The target is nuclear transport factor 2 (NTF2) from the mudskipper *Periophthalmus magnuspinnatus*, a small protein best known for carrying Ran into the nucleus.

Target sequence: MFSQKQHQEEAQQVGSQFVRYYYNLFDTDRQQLQNLYTPESLLYWHGEVCRGSTQISSGITNLPFNKIVHVITTDDHQLTPQNYILSMVIGQLQMDSNRPVNFHETFLLKKESQSWMLINQAFRFTS

The site combines a greasy patch with charged edges. Strand residues L43, W45, M95 and F125 lie near I60 and L63 and form the hydrophobic part. Around them sit acidic E48, basic R99 and R124, and the exposed backbone of loop 97–100.

The binder is a nanobody, numbered sequentially along the chain shown.

Starting sequence: QVQLQESGGGLVQAGDSLRLSCAASGRNFFPLGMGWFRQAPGKEREFVAGIGWFTGSTHYADFVKGRFTISRDNVKNTVYLQMNSLKPEDTAVYYCAARAYVIGEDGDREVDYWGQGTQVTVSS

Folding the sequences together gives this model.
């Protein structure tokens, strides 16, 4: 077994890869994001609460823009005592022709079989 | 800046139906929720119905539950209020309201916007 330091470093790598995959998919084919969630997943979106992959995907798909680009400014990832990955993202996004806006997003990832699943998530625009 | 434009008000008889519409327009904003308030003469403005923009979840004041239905059209950035079984006590100016996240030069923040109001008059 590797040391706790190596497990934290692996969690950082997985978390970093996951959030970049998440935003690339969000920006190119957001309907596919549904596959990242479980029936018990919970998303807080600016205080609105969605439960389960269907409601979460519906909310994301129905957001009123045609084109979006996310850019990560800073991301932090850590392994929790339950072996979940807690990720924090600070970045900018641009919807259509609007000015870029800052955002903060938190992800909690759980490994199920061979895949990392998004079980808790919170998103807010920030200044 | 964001502008809200209401339409659909008018004079009807008790028992009739009306449909109100409110369209949001502008740049550098994202709607977080939209809804309706009303104000009768001599009374305080009161909440009628609201809808969350991400979830589509609806909320109604107790006095209108079952008679009014709020809905939205994300493509048109528009919210609707279907008012059925209207009563004389529903007579009021109906205001569209929106909470939006606005990207401004003085910083980004949540802002509440109000329409100019549309008169609904229900005669007995």
């Amino acid at each position: 077994m590797f040391s706790q330091k190596q497990h934290q470093e692996e969690a950082q790598q997985v978390g970093s890869q996951f959030v970049r995959y998440y935003y690339n998919l969000f920006d190119t084919d957001r309907q596919q994001l549904q596959n990242l969630y479980t029936p018990e997943s919970l998303l807080y979106w600016h205080g609105e609460v969605c439960r389960g992959s269907t409601q979460i995907s519906s909310g994301i798909t129905n957001l009123p823009f045609n084109k979006i680009v996310h850019v990560i400014t800073t991301d932090d990832h850590q392994l929790t005592p339950q072996n979940y990955i807690l990720s924090m993202v600070i970045g900018q996004l641009q919807m259509d022709s609007n000015r870029p806006v800052n955002f903060h997003e938190t992800f909690l990832l759980k490994k199920e079989s061979q895949s990392w699943m998004l079980i808790n998530q919170a998103f807010r625009f920030t200044s | 800046q964001v502008q809200l434009q209401e339409s659909g008000g008018g004079l009807v008889q008790a028992g009739d139906s009306l449909r109100l519409s409110c369209a949001a327009s502008g740049r550098n904003f994202f709607p977080l929720g939209m809804g309706w308030f009303r104000q009768a003469p001599g009374k305080e403005r009161e909440f009628v119905a609201g809808i969350g923009w991400f979830t589509g979840s609806t909320h109604y004041a107790d006095f209108v539950k079952g008679r009014f239905t709020i809905s939205r059209d994300n493509v048109k950035n528009t919210v609707y209020l279907q008012m059925n079984s209207l009563k004389p006590e529903d007579t009021a100016v109906y205001y569209c309201a929106a909470r939006a996240y606005v990207i401004g030069e003085d910083g980004d923040r949540e802002v509440d916007y109000w329409g100019q109001g549309t008169q609904v008059t229900v005669s007995s």

In the starting model, CDR2 residue F54 fills the greasy patch while its neighbor T55 bonds to E48. In CDR1, N28 reaches the 97–100 loop, and F30 and L32 cover W45. CDR3 brings Y101 to V101, F125 and T126 of the target, and E110 to H46 and R124. All of this, structures and binding outcomes alike, comes from computational prediction and not from any laboratory test.

Each round makes one or two substitutions in the baseline, the best design so far, and a variant replaces the baseline only if it ranks higher.

### Round 1: F54Y and E110W

F54Y adds a hydroxyl to the central CDR2 aromatic, and E110W swaps a CDR3 acid for a large aromatic. The pair scores far below the baseline, which stays. Baseline F54 touches the target's L43, W45, C50, G59, I60 and L63, while E110 bonds to H46 and forms a salt bridge with R124. Tryptophan cannot keep that salt bridge, which may account for part of the loss. The model places neither new side chain reliably, so the two effects cannot be separated.

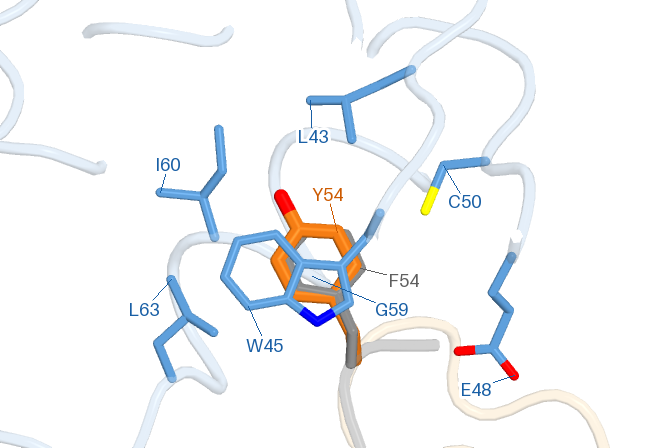
Close-up of F54Y, with the old side chain in gray, the new one in orange and target residues L43, W45, E48, C50, G59, I60 and L63 in blue. Here and below, any dashes link polar atoms that lie close in one sampled model; the text counts only contacts that most of the models share.

### Round 2: L32V and F54H

L32V trims a CDR1 side chain that rests on the target's W45 and H46; F54H puts a smaller, more polar ring in the greasy patch. Together they are expected to make a much weaker binder, and the baseline is kept. Histidine's polarity probably suits this hydrophobic pocket poorly. Neither replacement has a trustworthy position in the model, and L32V may contribute to the drop.

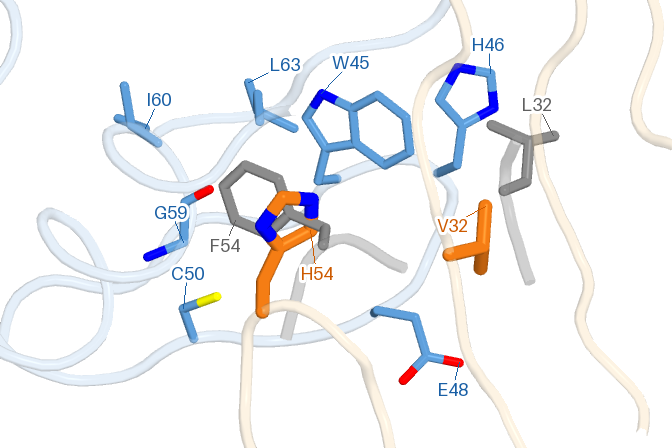
Close-up of F54H and L32V beside target residues W45, H46, E48, C50, G59, I60 and L63.

### Round 3: F54L

Here F54L stands alone, exchanging the aromatic ring for a branched aliphatic chain. Predicted affinity decreases, and the baseline is unchanged. L54 still touches the target's L43, W45, C50, G59 and L63, and its backbone still bonds to E48; only the contact with I60 disappears. Leucine is greasy enough for the patch, so the likelier shortfall is the lost size and flat face of the ring.

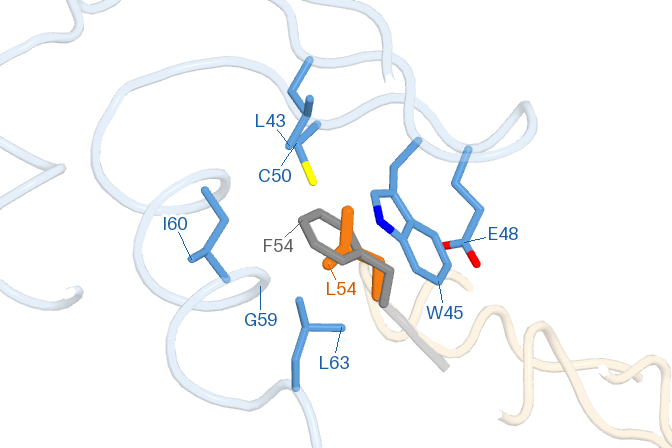
Close-up of F54L with target residues L43, W45, E48, C50, G59, I60 and L63.

### Round 4: T55D

T55D, also a single substitution, places an acid in CDR2 next to the target's E48. The variant underperforms in silico and is set aside. Baseline T55 bonds to E48 through both its backbone and its side chain, and also touches C50. Aspartate brings a negative charge towards a negative residue, so repulsion is a reasonable inference, though the modelled position of D55 is too uncertain to show it.

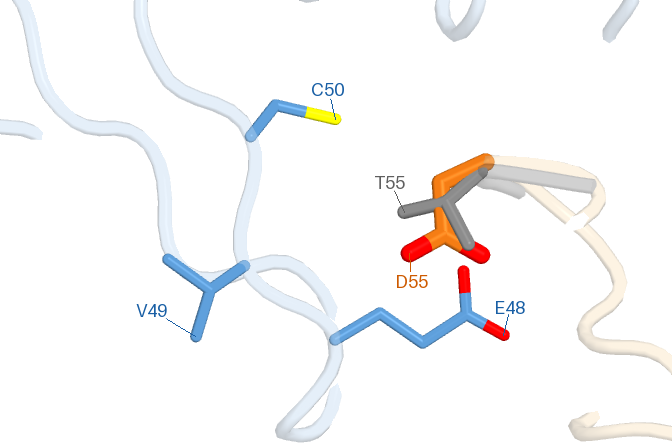
Close-up of T55D, laid onto the earlier design's pose, with target residues E48, V49 and C50.

### Round 5: F29Q and F54W

F29Q makes a CDR1 residue at the edge of the interface polar, while F54W enlarges the central CDR2 aromatic. This double variant scores below the baseline, which remains in place. F29 has only a marginal contact with the target's N98, whereas F54 sits in the middle of the patch. Tryptophan may simply be too big for the space phenylalanine occupies. With no dependable placement for either residue, that stays a guess.

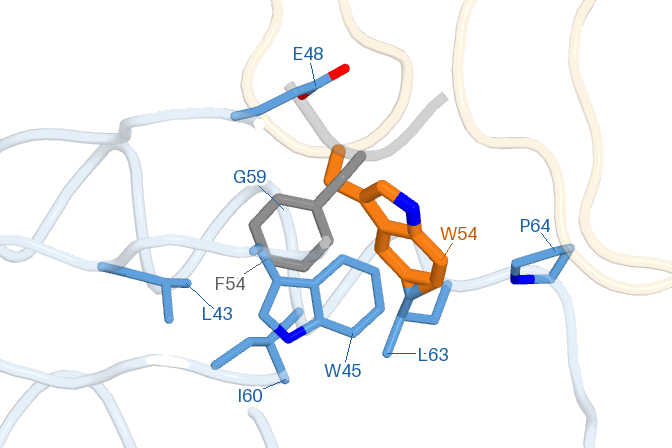
Close-up of F54W with target residues L43, W45, E48, G59, I60, L63 and P64.

### Round 6: N28D

N28D replaces a neutral CDR1 amide with an acid of similar size. It outperforms the baseline in silico and becomes the new one. N28 bonds through its side chain to the backbone of the target's R99, and through its own backbone to N98. D28 keeps the side-chain bond, lies against R99 and adds a salt bridge with it. Opposite charges meeting at the edge of the site offer a simple explanation.

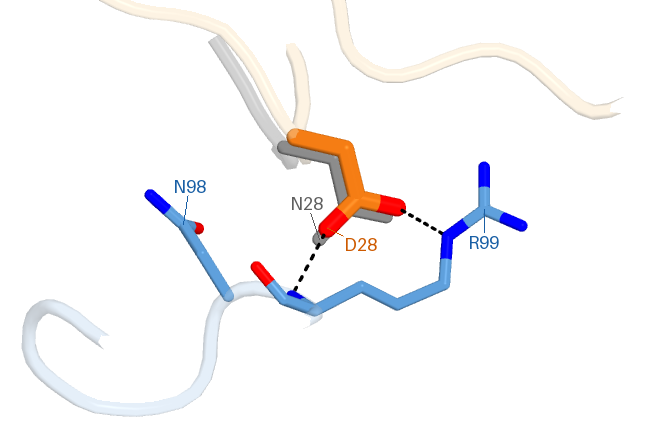
Close-up of N28D with target residues N98 and R99.

### Round 7: L32M and F54L

L32M gives CDR1 a longer, more flexible side chain, and F54L returns in the new background. Predicted affinity decreases sharply, so the D28 design remains the baseline. F54L is already unfavorable by itself, and losing the ring probably hurts here too. The fall looks larger this time, but whether L32M adds to it is unclear, since neither side chain is confidently placed.

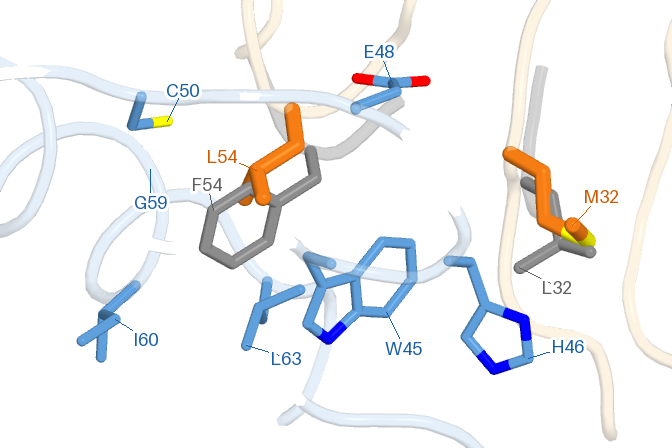
Close-up of F54L and L32M with target residues W45, H46, E48, C50, G59, I60 and L63.

### Round 8: F30Y and T55F

F30Y adds a hydroxyl to a CDR1 ring, and T55F turns a small polar CDR2 residue into a large aromatic. The pair is expected to be a stronger binder and is carried forward. Y30 now touches the target's L93, M95, N98, V101 and F125, and its side chain bonds to the backbone of M95 and R99. F55 covers L43, E48, V49, C50 and G59, taking over three contacts that F54 gives up. More buried aromatic surface plus the tyrosine's new polar bonds could explain the gain, but the pair does not show which substitution matters more.

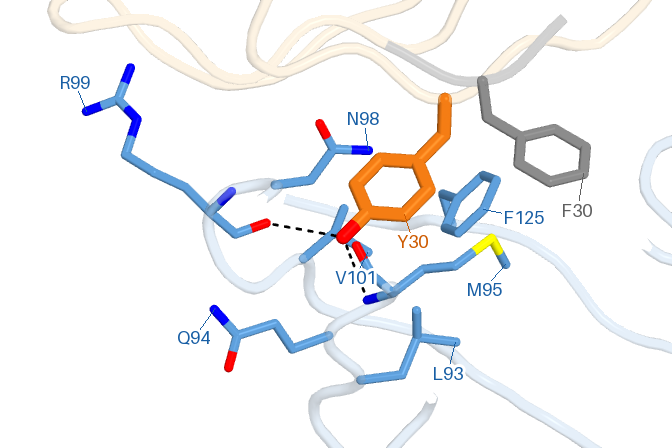
Close-up of F30Y with target residues L93, Q94, M95, N98, R99, V101 and F125.

### Round 9: W53L and F54Y

Two neighbors in CDR2 change: W53L shrinks an aromatic, and F54Y adds a hydroxyl. The result scores below the baseline, which holds. W53 covers the target's W45, L63 and P64 and bonds to E48 through its backbone; L53 keeps only P64. Y54, by contrast, retains every contact of F54 and gains G59. The contacts therefore point to the smaller side chain at 53 as the likelier problem, without proving it.

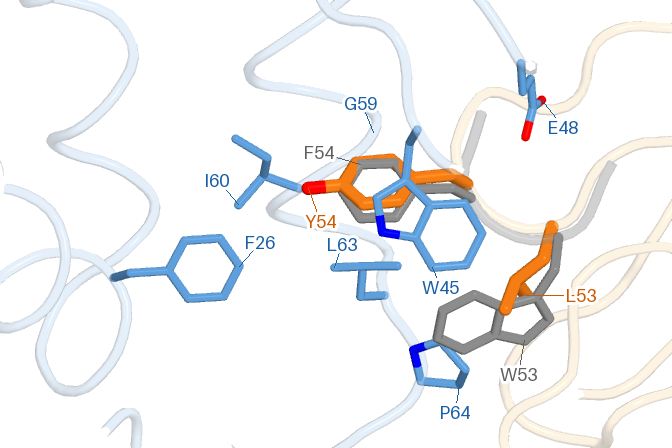
Close-up of F54Y and W53L with target residues F26, W45, E48, G59, I60, L63 and P64.

### Round 10: P31W and Y101A

P31W puts a bulky aromatic in CDR1, and Y101A strips a CDR3 aromatic down to a methyl group. This variant is predicted to bind far more weakly, and the baseline stands. W31 does gain the target's W45, M95 and F125, but A101 loses V101, F125 and T126 and the side-chain bonds to the backbone of T126 and S127. The whole pose shifts, leaving the binder's R27 near the target's like-charged R99. Tryptophan's bulk may force that movement, though the alanine could equally be to blame.

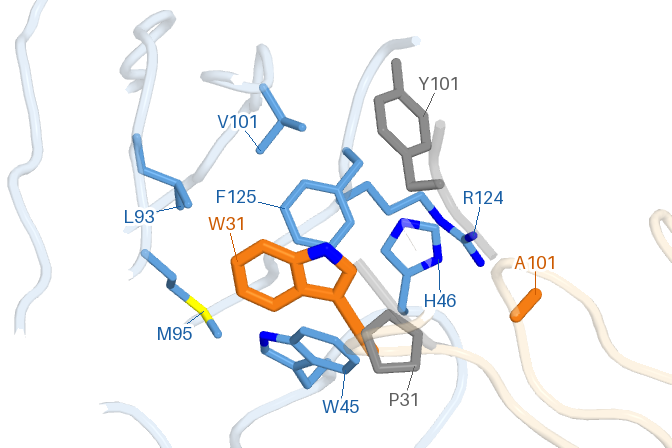
Close-up of Y101A and P31W, the old binder laid onto the new pose, with target residues W45, H46, L93, M95, V101, R124 and F125.

### Round 11: Y30L and I103R

Y30L removes a ring and hydroxyl from CDR1; I103R places a positive charge in CDR3. Together they underperform badly in silico, and the baseline is retained. L30 still touches the target's M95, V101 and F125 but loses the bonds to the backbone of M95 and R99. R103 lies beside R99, where like charges should repel. D28 also loses its bond to the backbone of R99 and its packing there.

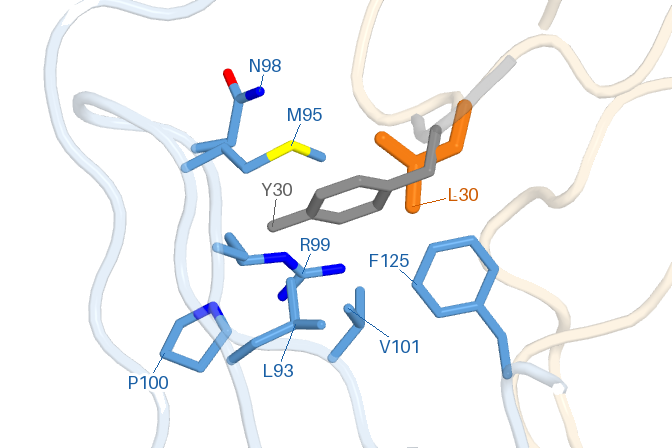
Close-up of Y30L with target residues L93, M95, N98, R99, P100, V101 and F125.

### Round 12: D28N and Y30V

D28N restores the original amide, while Y30V leaves a small aliphatic side chain in CDR1. Predicted affinity decreases, and both changes are dropped. N28 still bonds to the backbone of R99 on the target, but without the salt bridge. V30 touches only M95 and F125 and has no hydroxyl for the backbone bonds. Lost charge pairing and lost ring are both plausible causes.

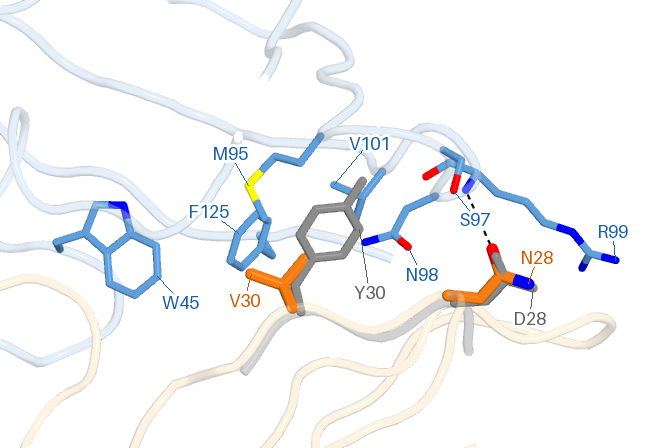
Close-up of Y30V and D28N with target residues W45, M95, S97, N98, R99, V101 and F125.

### Round 13: F29M and Y30R

F29M swaps one CDR1 aromatic for a flexible chain, and Y30R replaces its neighbor with a positive charge. The variant scores far below the baseline, which does not change. F29 contributes a backbone bond to the target's N98; Y30 has the broad contacts already described. Arginine's charge fits poorly among hydrophobic residues and close to R99, a likely reason for the drop. Neither new residue is reliably positioned.

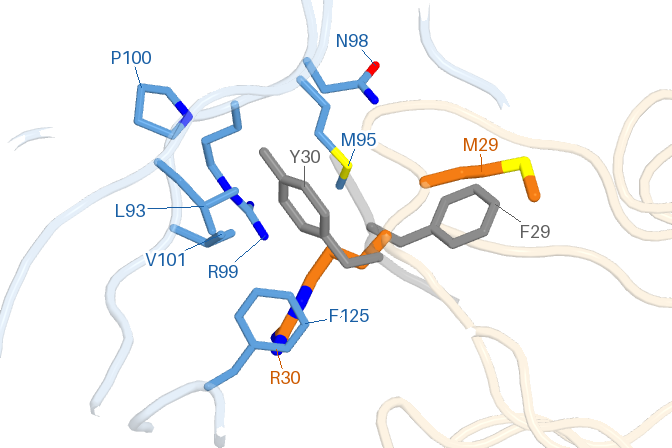
Close-up of Y30R and F29M with target residues L93, M95, N98, R99, P100, V101 and F125.

### Round 14: F54G and S57N

F54G deletes the central CDR2 side chain, and S57N lengthens a polar one nearby. A much weaker binder is expected, so the baseline survives. G54 keeps its backbone bond to the target's E48 but loses W45, I60 and L63; F55 reaches W45 without filling the gap. N57 trades a side-chain bond to E48 for one to the backbone of V49. The emptied hydrophobic space is the probable main cost.

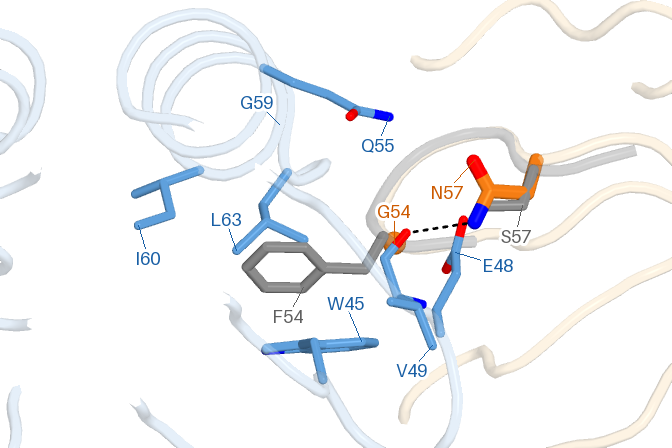
Close-up of F54G and S57N with target residues W45, E48, V49, Q55, G59, I60 and L63.

### Round 15: L32I and Y101F

L32I reshapes an aliphatic CDR1 side chain, and Y101F takes the hydroxyl off a CDR3 ring. The pair scores above the baseline and replaces it. I32 keeps the target's H46 but gives up W45 and F125. F101 still covers V101, F125 and T126, yet loses the side-chain bonds to the backbone of T126 and S127. On contacts alone this looks like a loss, so they do not explain the predicted gain. What they do show is that the ring keeps its packing without the hydroxyl.

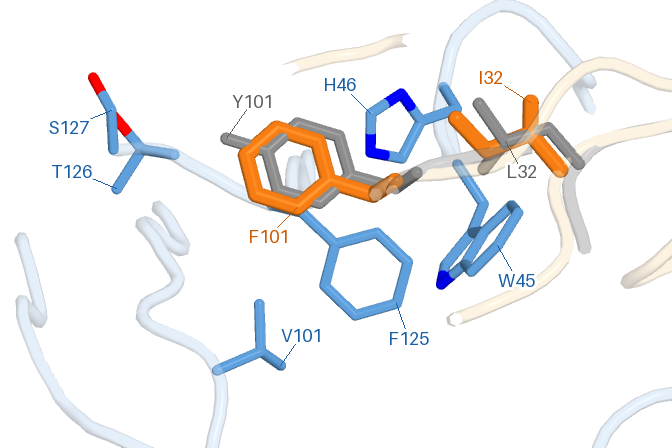
Close-up of Y101F and L32I with target residues W45, H46, V101, F125, T126 and S127.

### Round 16: G33A and I103V

G33A adds a methyl group in CDR1, and I103V removes one in CDR3. Predicted affinity is essentially unchanged, and the baseline is kept. Position 33 has no steady contact with the target in either form. V103 still packs against R99 and gains V101, but its backbone bond to R99 goes. Similar size and greasiness may be why so little changes.

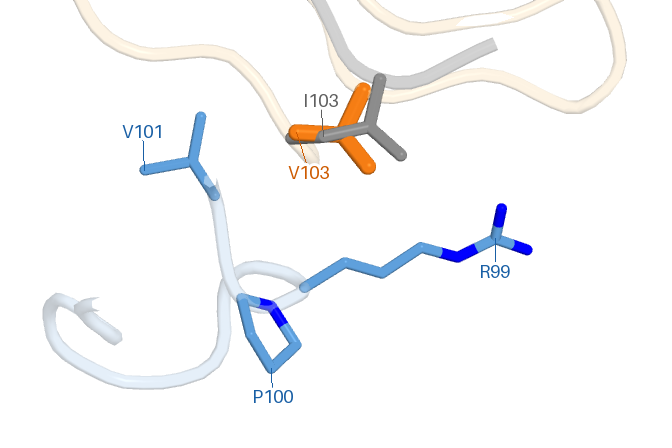
Close-up of I103V with target residues R99, P100 and V101.

### Round 17: F55M and G56D

F55M replaces a CDR2 aromatic with a flexible chain, and G56D puts an acid beside it. The variant is expected to be a far weaker binder and goes no further. M55 keeps the target's E48 and C50 and gains Q55, but loses L43, V49 and G59. F54 picks up L43 and G59, which does not rescue the design. D56 retains the backbone bond to E48, yet its negative charge near that acid is probably unwelcome.

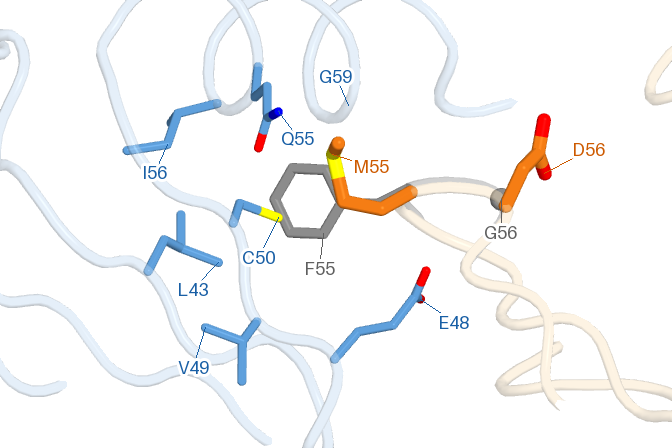
Close-up of F55M and G56D with target residues L43, E48, V49, C50, Q55, I56 and G59.

### Round 18: Y30N and G56A

Y30N exchanges the CDR1 aromatic for a small polar amide, and G56A adds a methyl group in CDR2. It underperforms in silico, leaving the baseline as it was. N30 still touches the target's M95, V101 and F125 but loses L93, N98 and the bonds to the backbone of M95 and R99. A56 keeps its backbone bond to E48, so the loss of tyrosine's size and reach is the likelier cause.

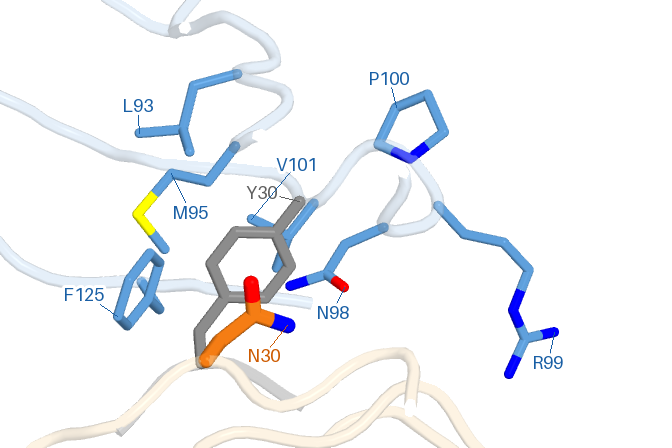
Close-up of Y30N with target residues L93, M95, N98, R99, P100, V101 and F125.

### The final design

The best design is the one set in round 15, carrying N28D, F30Y, L32I, T55F and Y101F. It is predicted to bind far more strongly than the starting nanobody, and its modelled interface is confident.

Final sequence: QVQLQESGGGLVQAGDSLRLSCAASGRDFYPIGMGWFRQAPGKEREFVAGIGWFFGSTHYADFVKGRFTISRDNVKNTVYLQMNSLKPEDTAVYYCAARAFVIGEDGDREVDYWGQGTQVTVSS

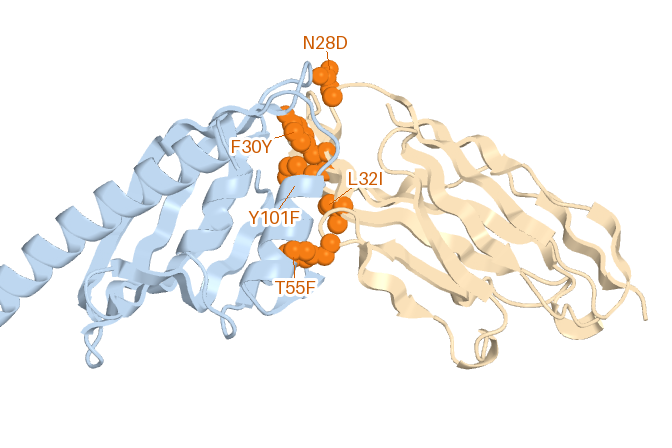
The whole final complex, target in pale blue and binder in pale orange, with the side chains that differ from the start as orange spheres.

### What this target wants from a binder

The predictions favor aromatic side chains in CDR2 over the patch around W45, I60 and L63. Phenylalanine at 54 is the best choice tried: leucine is worse alone, and tyrosine, histidine, tryptophan and glycine all fall short in pairs. Phenylalanine at 55 arrives in a favorable pair, while aspartate there is unfavorable alone. Tryptophan at 53 looks worth keeping, on the evidence of one paired change.

In CDR1, an acid at 28 suits R99, the best isolated gain here. Tyrosine at 30 combines ring packing with bonds to the target's backbone; leucine, valine, arginine and asparagine all lose, though always with a partner. Isoleucine at 32 is acceptable, for reasons the contacts leave open.

In CDR3, position 101 seems to need a ring more than a hydroxyl, and 103 tolerates isoleucine or valine. E110 pairs with R124 and is best left alone, although its only test is a paired one.

The main things to avoid are acids facing E48, positive charges near R99, and small or polar side chains where an aromatic fills the greasy patch.